# Nanobody recognition of a plant dynein light chain

The target is dynein light chain from Mesangiospermae.

Target sequence: MLEGKAVVGETDMLQTMQQDALHLAAKALDIFDVTESTDIARFIKKDFDRVHGPGWQCIVGMDFGSFVTHYHGCFIHFCIGNLAILLFKGLGREVVSSTGDC

Starting nanobody, numbered sequentially along the chain: EVQLVESGGGLVQPGGSLRLSCAASGFSISNSYYIGWVRRAPGKGEELVAYIFAKYELTWYADSVKGRFTISADISKNTAYLQMNSLRVEDTAVYYCARLKHALGYEPVPDYWGQGTLVTVSS

Modelled complex:
């Protein structure tokens, strides 16, 4: 099990959404080994889709570059120890009738 | 039985410091719970001041205390600490240690409370 300090990097999420992301990552690390990065990413994405609506993307690894387009308030990059996690909502447009959803 | 016992409250002048302790029993603070402090000033509602997920040192602070208060935990002693620096008169309150459950999409919710410790900041 990976142990270490969690550090929030770049984010535009509300604090409660940041807490959700960090909590889900912590839960995933109780279930999966740190090397099971795809399983960790799937775990986090699935619960975010369920709670915060569909379209979330999650990337997990030790070292990666990224350049993404995301909805306002729907981006976080954070670390737990040396494991980096990127979570954002960037596929699909908001439907006009549901603007502000996120 | 879950118990939370606070200590370290008292009278302090503005600009001073206090360190609160919360000794937990009946559960391990290294589990999937948050430990933190909620404060109540006379005639005011509850304010969630700070909390920590001890296993990964994940910390959160209210804007009113950010930069002045530091929460920490010692898993080996099953104890959480709140270091309060640069205290102001408006920090005067009863401080309750609380165990909190995570709720996706919501602020963490207290499920167990301590008895509270009084912090008075006055000249």
């Amino acid at each position: 099990m990976l142990e270490g300090k969690a550090v929030v990097g770049e984010t535009d999420m509300l604090q409660t959404m940041q807490q959700d992301a960090l909590h889900l990552a912590a839960k995933a690390l109780d279930i999966f080994d740190v090397t099971e990065s795809t399983d960790i990413a799937r775990f986090i994405k699935k619960d975010f889709d369920r709670v915060h609506g569909p379209g979330w993307q999650c990337i997990v690894g030790m070292d990666f570059g990224s350049f993404v387009t995301h909805y306002h308030g729907c981006f976080i990059h954070f670390c737990i120890g040396n494991l980096a996690i990127l979570l954002f909502k960037g596929l699909g447009r908001e439907v006009v009738s549901s603007t502000g959803d996120c | 039985e879950v118990q939370l016992v606070e200590s370290g409250g008292g009278l302090v002048q503005p600009g001073g410091s206090l360190r609160l302790s919360c000794a937990a029993s009946g559960f391990s603070i290294s589990n999937s719970y948050y430990i933190g402090w909620v404060r109540r000033a006379p005639g005011k509602g509850e304010e969630l001041v700070a909390y920590i997920f001890a296993k990964y040192e994940l910390t959160w602070y209210a804007d009113s205390v950010k930069g002045r208060f530091t929460i920490s935990a010692d898993i080996s002693k099953n104890t959480a600490y709140l270091q309060m620096n640069s205290l102001r008169v408006e920090d005067t309150a009863v401080y309750y240690c609380a165990r909190l459950k995570h709720a996706l999409g919501y602020e963490p919710v207290p499920d167990y409370w301590g008895q509270g410790t009084l912090v008075t900041v006055s000249s």

Every structure and binding outcome described here is computed rather than measured.

## Trial 1

The nanobody receives Y56P in CDR2 and E107Y in CDR3. The parent sequence, meaning the best design so far, has no reliably modelled binding mode, so its contacts are unknown. Predicted binding is reduced, and both substitutions are dropped. The variant's placement is also too uncertain to suggest a cause.

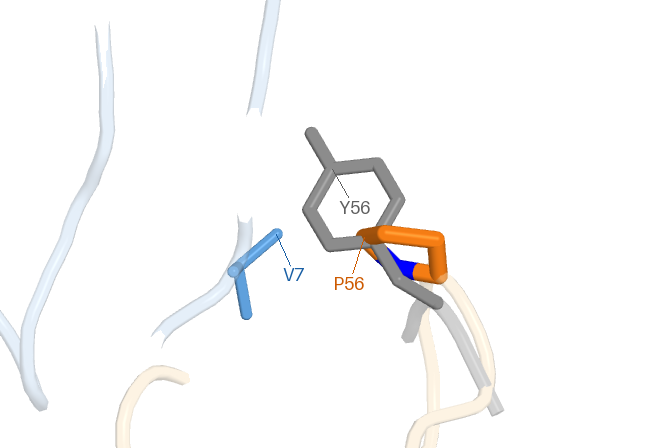
Y56P near target V7, with the parent overlaid on the variant's pose, the old side chain gray, the new one orange and the target residue blue. Only one of the repeated predictions is pictured each time, with dashes for its possible hydrogen bonds; some don't hold up in repeat predictions, and the text doesn't count them.

## Trial 2

S32R in CDR1 accompanies Y56F and E57D in CDR2, all at positions without assignable contacts. Predicted affinity is lower, and the parent sequence stays. No dependable complex emerges to explain why.

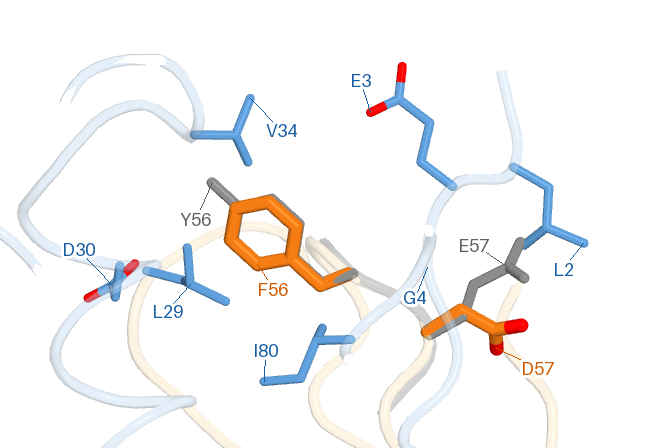
Y56F and E57D near target E3, L29, D30 and I80, with the parent overlaid on the variant's pose.

## Trial 3

K55L removes a charge from CDR2, and L104P constrains the CDR3 backbone. Neither original residue has known partners. Predicted binding is reduced and the pair is discarded, with the geometry still unresolved.

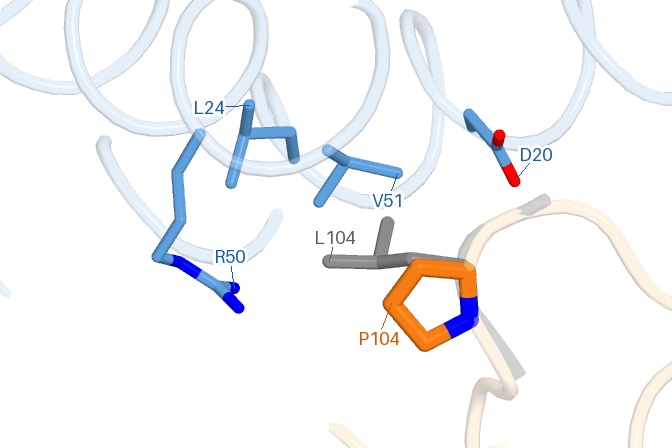
L104P beside target D20, L24, R50 and V51.

## Trial 4

S32Y adds an aromatic ring to CDR1 while F53L removes one from CDR2, again with no prior contacts to compare. The modelled interface improves greatly, and this variant becomes the parent sequence.

The nanobody now sits against a target helix. Its Y32 hydrogen-bonds to the backbone and side chain of target H23 and lies against H23, A26, K27 and D30, while its L53 only grazes target A26. The added contacts, the smaller residue at 53, or both could be responsible.

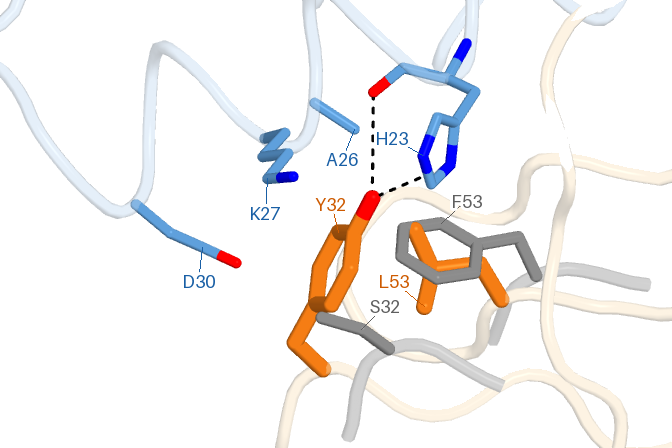
S32Y and F53L with target H23, A26, K27 and D30.

## Trial 5

The substitutions are Y56I and, in CDR3, H102R. Binder Y56 rests against target G4, A26, L29 and I80, hydrogen-bonds to D30, and pairs its backbone with that of A6. Binder H102 contacts target Q19 and H23 and hydrogen-bonds to D20.

Predicted affinity is far lower, and the variant, lacking a clear binding mode, is set aside. Isoleucine probably cannot match tyrosine's combination of broad ring and polar tip, though arginine may contribute.

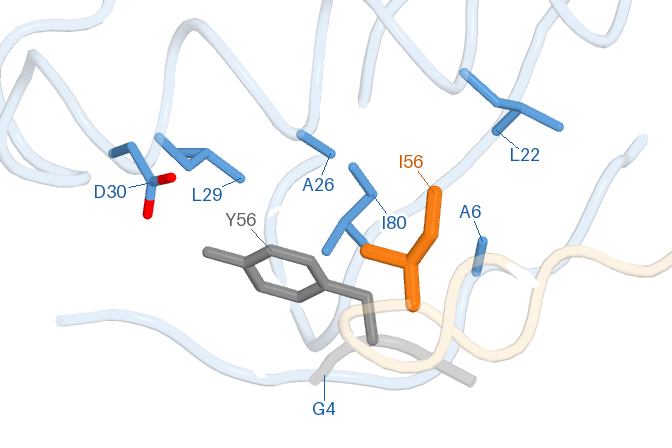
Y56I among target G4, A6, A26, L29, D30 and I80.

## Trial 6

A54P and L104P put proline into two loops. Binder A54 has no consistent partner, whereas L104 fits among target helix residues D20, L24, D47 and V51.

The modelled interface deteriorates sharply, and neither substitution is kept. Placement becomes uncertain, perhaps because proline offers less nonpolar reach than leucine or distorts either loop.

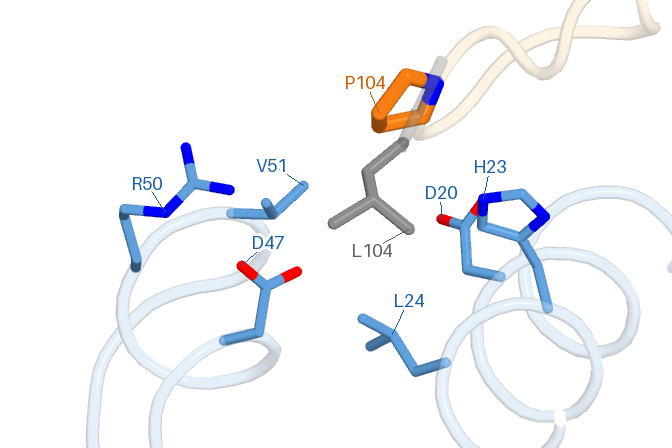
L104P with target D20, L24, D47 and V51.

## Trial 7

A103V and G105R enlarge two CDR3 residues. Binder A103 brushes target D20, and the G105 backbone hydrogen-bonds to that same aspartate.

Predicted binding is greatly reduced, so the parent sequence stands. No trustworthy complex remains. Arginine might disturb the close backbone approach that glycine allows, but its effect is not separated from valine's.

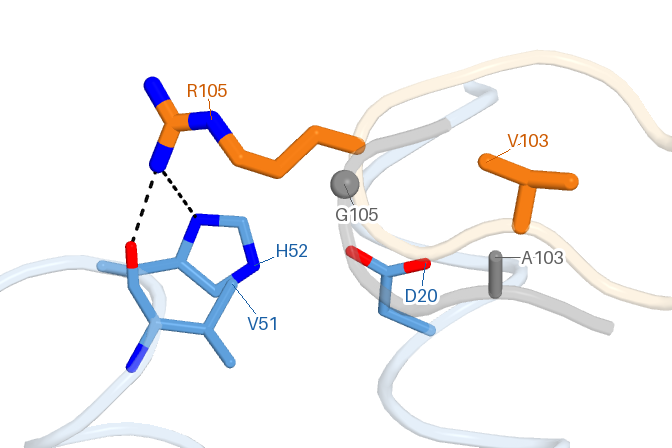
G105R and A103V near target D20, V51 and H52.

## Trial 8

Y32S and Y34K replace two CDR1 tyrosines. Both touch and hydrogen-bond to target H23, and binder Y32 also covers target A26, K27 and D30.

Predicted affinity is much lower, and the pair is dropped. The nanobody has no settled position, possibly because target H23 loses two partners at once.

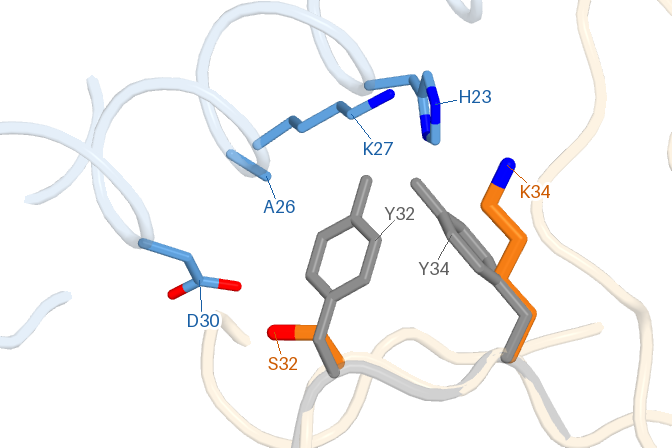
Y32S and Y34K, overlaid on the parent's pose, with target H23, A26, K27 and D30.

## Trial 9

This trial combines H102R and L104P. The binder's histidine meets target Q19, D20 and H23, and its leucine meets D20, L24, D47 and V51.

The modelled interface deteriorates markedly, leaving the parent sequence in place. Binder R102 keeps the histidine's partners and forms a salt bridge with target D20, and binder T59 gains a backbone hydrogen bond to target Q19. Binder P104, however, reaches only target H23 and L24. The new polar bonds apparently do not compensate for the packing lost at target D47 and V51.

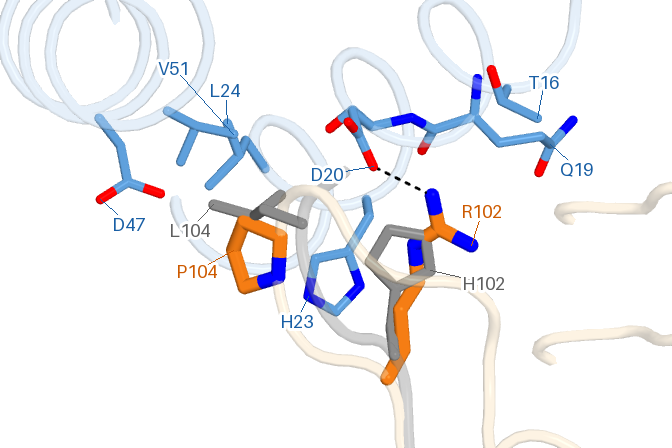
L104P and H102R with target Q19, D20, H23, L24, D47 and V51.

## Trial 10

Y56R and G105R replace the ring lying against target G4, A26, L29 and I80 and the glycine bonded to target D20.

Predicted binding is strongly reduced, and both are rejected. The complex is poorly defined. Although each site has a target aspartate nearby, fit plausibly matters more here than complementary charge.

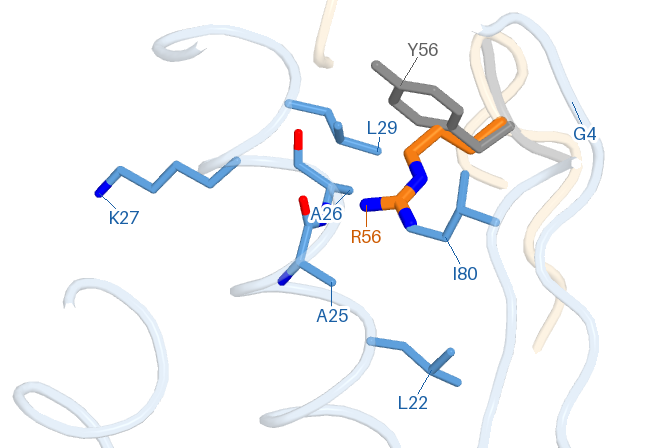
Y56R, overlaid on the parent's pose, among target G4, A26, L29 and I80.

## Trial 11

Y56G removes the side chain spanning target L29, D30 and I80, and H102D replaces a hydrogen-bond partner of target D20.

With predicted affinity far lower, the parent sequence is retained. New contacts cannot be assigned, but a vacated nonpolar patch and repulsion between aspartates are both reasonable explanations.

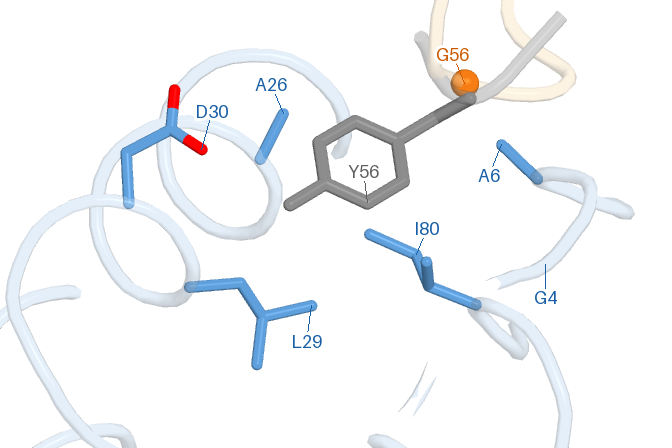
Y56G, overlaid on the parent's pose, with target A26, L29, D30 and I80.

## Trial 12

K55A, Y56I and E57D alter consecutive CDR2 residues. The lysine forms a salt bridge with target D30, the tyrosine occupies the patch around target L29 and I80, and the glutamate leans on target K5.

The modelled interface deteriorates severely, and the set is discarded. The binding mode becomes unclear, perhaps because two bonds to target D30 are removed along with the ring.

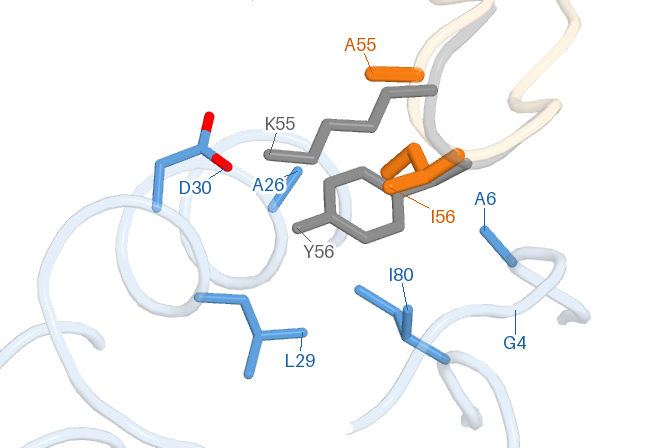
Y56I and K55A, overlaid on the parent's pose, near target A26, L29, D30 and I80.

## Trial 13

I29F and Y32N in CDR1 join A103V. Binder I29 has no regular target contact, Y32 lies along target H23, A26, K27 and D30, and A103 skims target D20.

Predicted affinity is higher, and all three enter the parent sequence. Binder N32 touches target A26 and hydrogen-bonds to its backbone and to D30, while binder F29 and V103 add no contacts. Binder Y56 loses its bond to target D30, and binder L58 leaves target A6. A compact polar residue may suit position 32, although indirect effects of the other substitutions are also possible. Valine's acceptance here points toward G105R as the liability in trial 7.

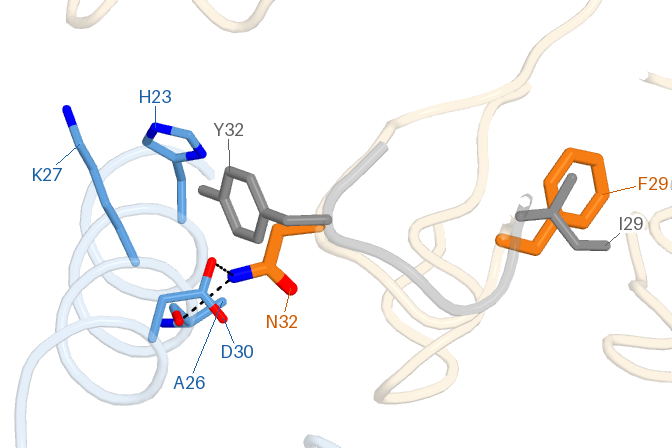
Y32N and I29F with target H23, A26, K27 and D30.

## Trial 14

K55R changes the residue salt-bridged to target D30, and G105K the one whose backbone bonds to target D20.

Predicted binding is sharply reduced, and neither is adopted. No reliable arrangement is found. Since K55R preserves charge, the loss of glycine is the likelier cause.

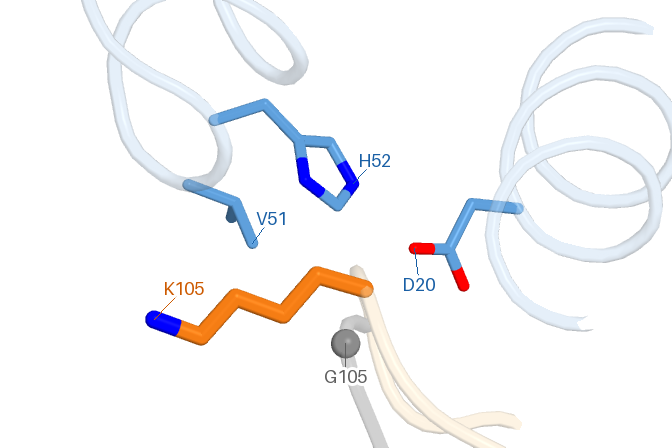
G105K, overlaid on the parent's pose, beside target D20, V51 and H52.

## Trial 15

S28T, K55L and Y56I are made together. Binder S28 has no stable partner, K55 pairs with target D30, and Y56 contacts target E3, A26, L29, I80 and the A6 backbone.

The modelled interface deteriorates greatly, and the parent sequence remains. Binder I56 keeps target A6 and I80 but loses the other partners, L55 merely grazes target G4, and T28 stays uninvolved. In CDR1, N32 and Y34 lose their hydrogen bonds as N31 gains bonds to target H23 and A26. Backbone pairing thus seems insufficient without the salt bridge and ring.

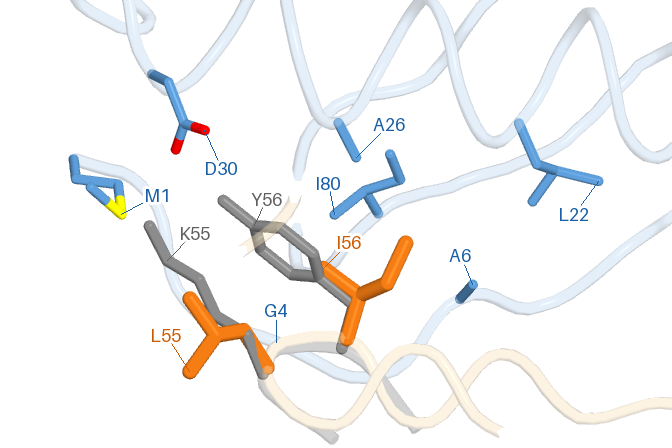
Y56I and K55L with target G4, A6, A26, D30 and I80.

## Trial 16

N32S and E57D shorten two side chains. The asparagine bonds to target A26 and D30, and the glutamate forms a salt bridge with target K5.

Predicted binding is improved, making this the parent sequence. Binder S32 keeps only the bond to target D30, and D57 preserves the salt bridge. Binder Y56 regains its bond to target D30, and binder L58 returns to target A6, suggesting that one or both shorter residues let CDR2 settle better. Serine's acceptability also casts suspicion on Y34K in trial 8.

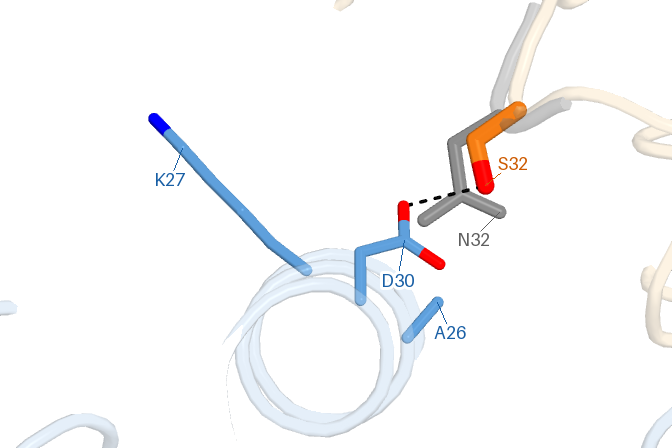
N32S beside target A26, K27 and D30.

## Trial 17

T59Y and G105P replace residues whose backbones hydrogen-bond to target Q19 and D20, respectively.

Predicted affinity is much lower, and the pair is dropped. Both bonds vanish, leaving the tyrosine faintly touching target Q19 and the proline target V51. Binder Y56 also loses its bond to target D30, and H102 its contact with target Q19. Proline lacks a backbone NH to offer aspartate, which probably explains part of the loss.

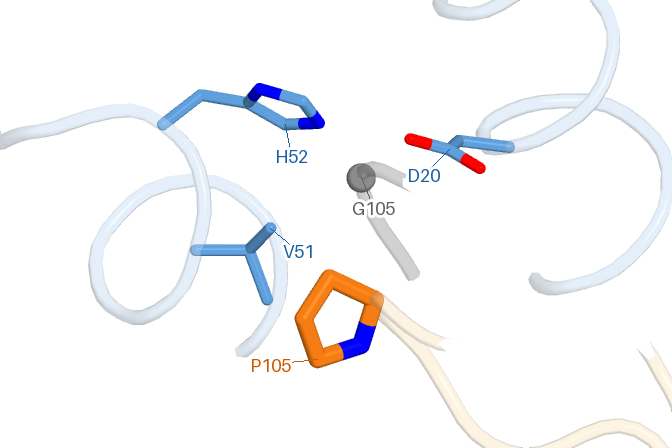
G105P with target D20, V51 and H52.

## Trial 18

S32T, Y51F and G105Y alter hydrogen-bond partners of target D30, Q19 and D20, respectively.

Predicted binding is heavily reduced, and none is carried forward. The complex is indeterminate, but the missing hydroxyl at binder position 51 and the bulk at 105 are plausible causes.

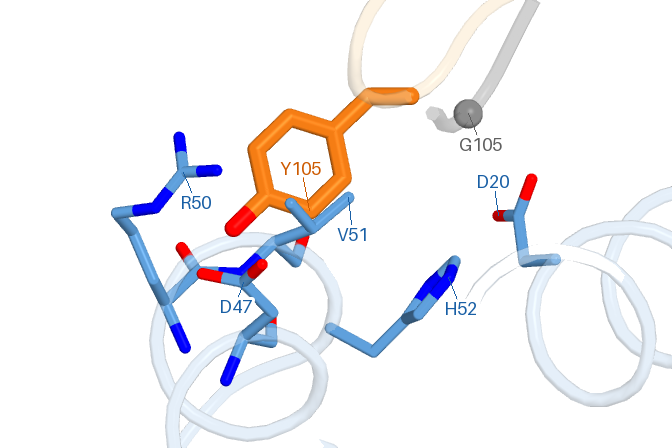
G105Y, overlaid on the parent's pose, near target D20, D47, R50, V51 and H52.

## Trial 19

Y56D and L58K introduce charges into CDR2. The tyrosine contacts target E3, A6, A26, L29, D30 and I80, and the leucine rests on target A6 and L22.

The modelled interface deteriorates drastically, and the parent sequence is kept. No clear binding mode survives, likely reflecting the cost of burying charges against largely nonpolar surface.

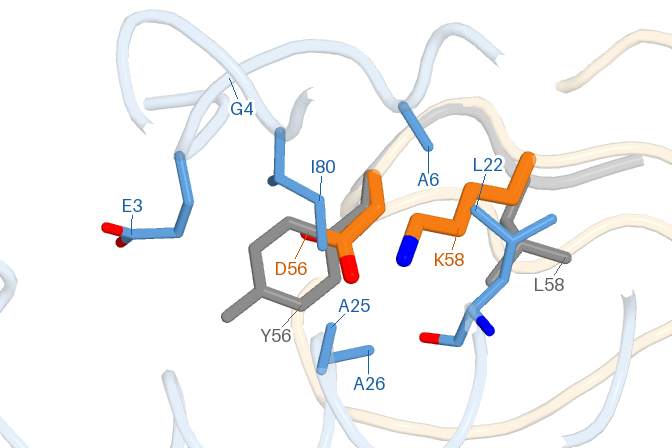
Y56D and L58K, overlaid on the parent's pose, with target A6, L22, A26 and I80.

## What the predictions favor

The best design is that of trial 16: EVQLVESGGGLVQPGGSLRLSCAASGFSFSNSYYIGWVRRAPGKGEELVAYILAKYDLTWYADSVKGRFTISADISKNTAYLQMNSLRVEDTAVYYCARLKHVLGYEPVPDYWGQGTLVTVSS

Its modelled interface is well defined and its predicted affinity far higher than that of the start, from which it differs by I29F, F53L, E57D and A103V. Only D57 among these makes substantial target contact, so direct contacts do not fully explain the gain.

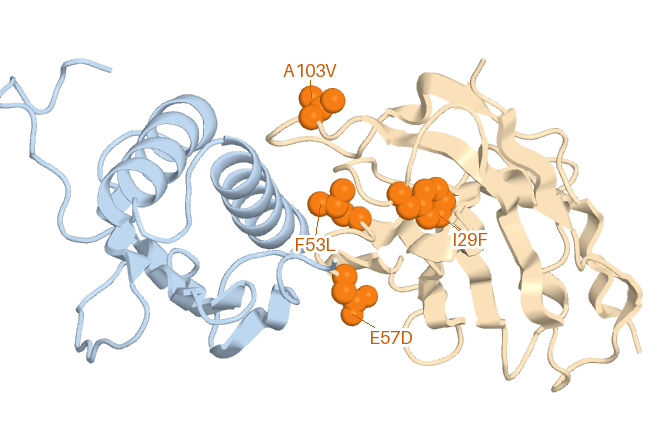
The whole final complex, with the target pale blue, the binder pale orange and side chains differing from the start as orange spheres.

Because substitutions always come in groups, preferences at single positions are inferences. In CDR2, the predictions favor tyrosine at 56, covering target A26, L29 and I80 while bonding to D30 and the A6 backbone. Around it they favor lysine at 55 for target D30, an acid at 57 for target K5, and leucine at 58 for target A6 and L22. Binder Y51, W60 and the T59 backbone engage target Q19.

In CDR1, a small polar residue at 32 suits target D30, and tyrosine at 34 suits target H23. In CDR3, H102 and the G105 backbone bond to target D20, while binder L104 reaches target L24 and V51.

The predictions argue against proline at binder position 104, replacing the glycine at 105 or the tyrosine at 56, and trading close packing for extra charge, even beside an oppositely charged target residue.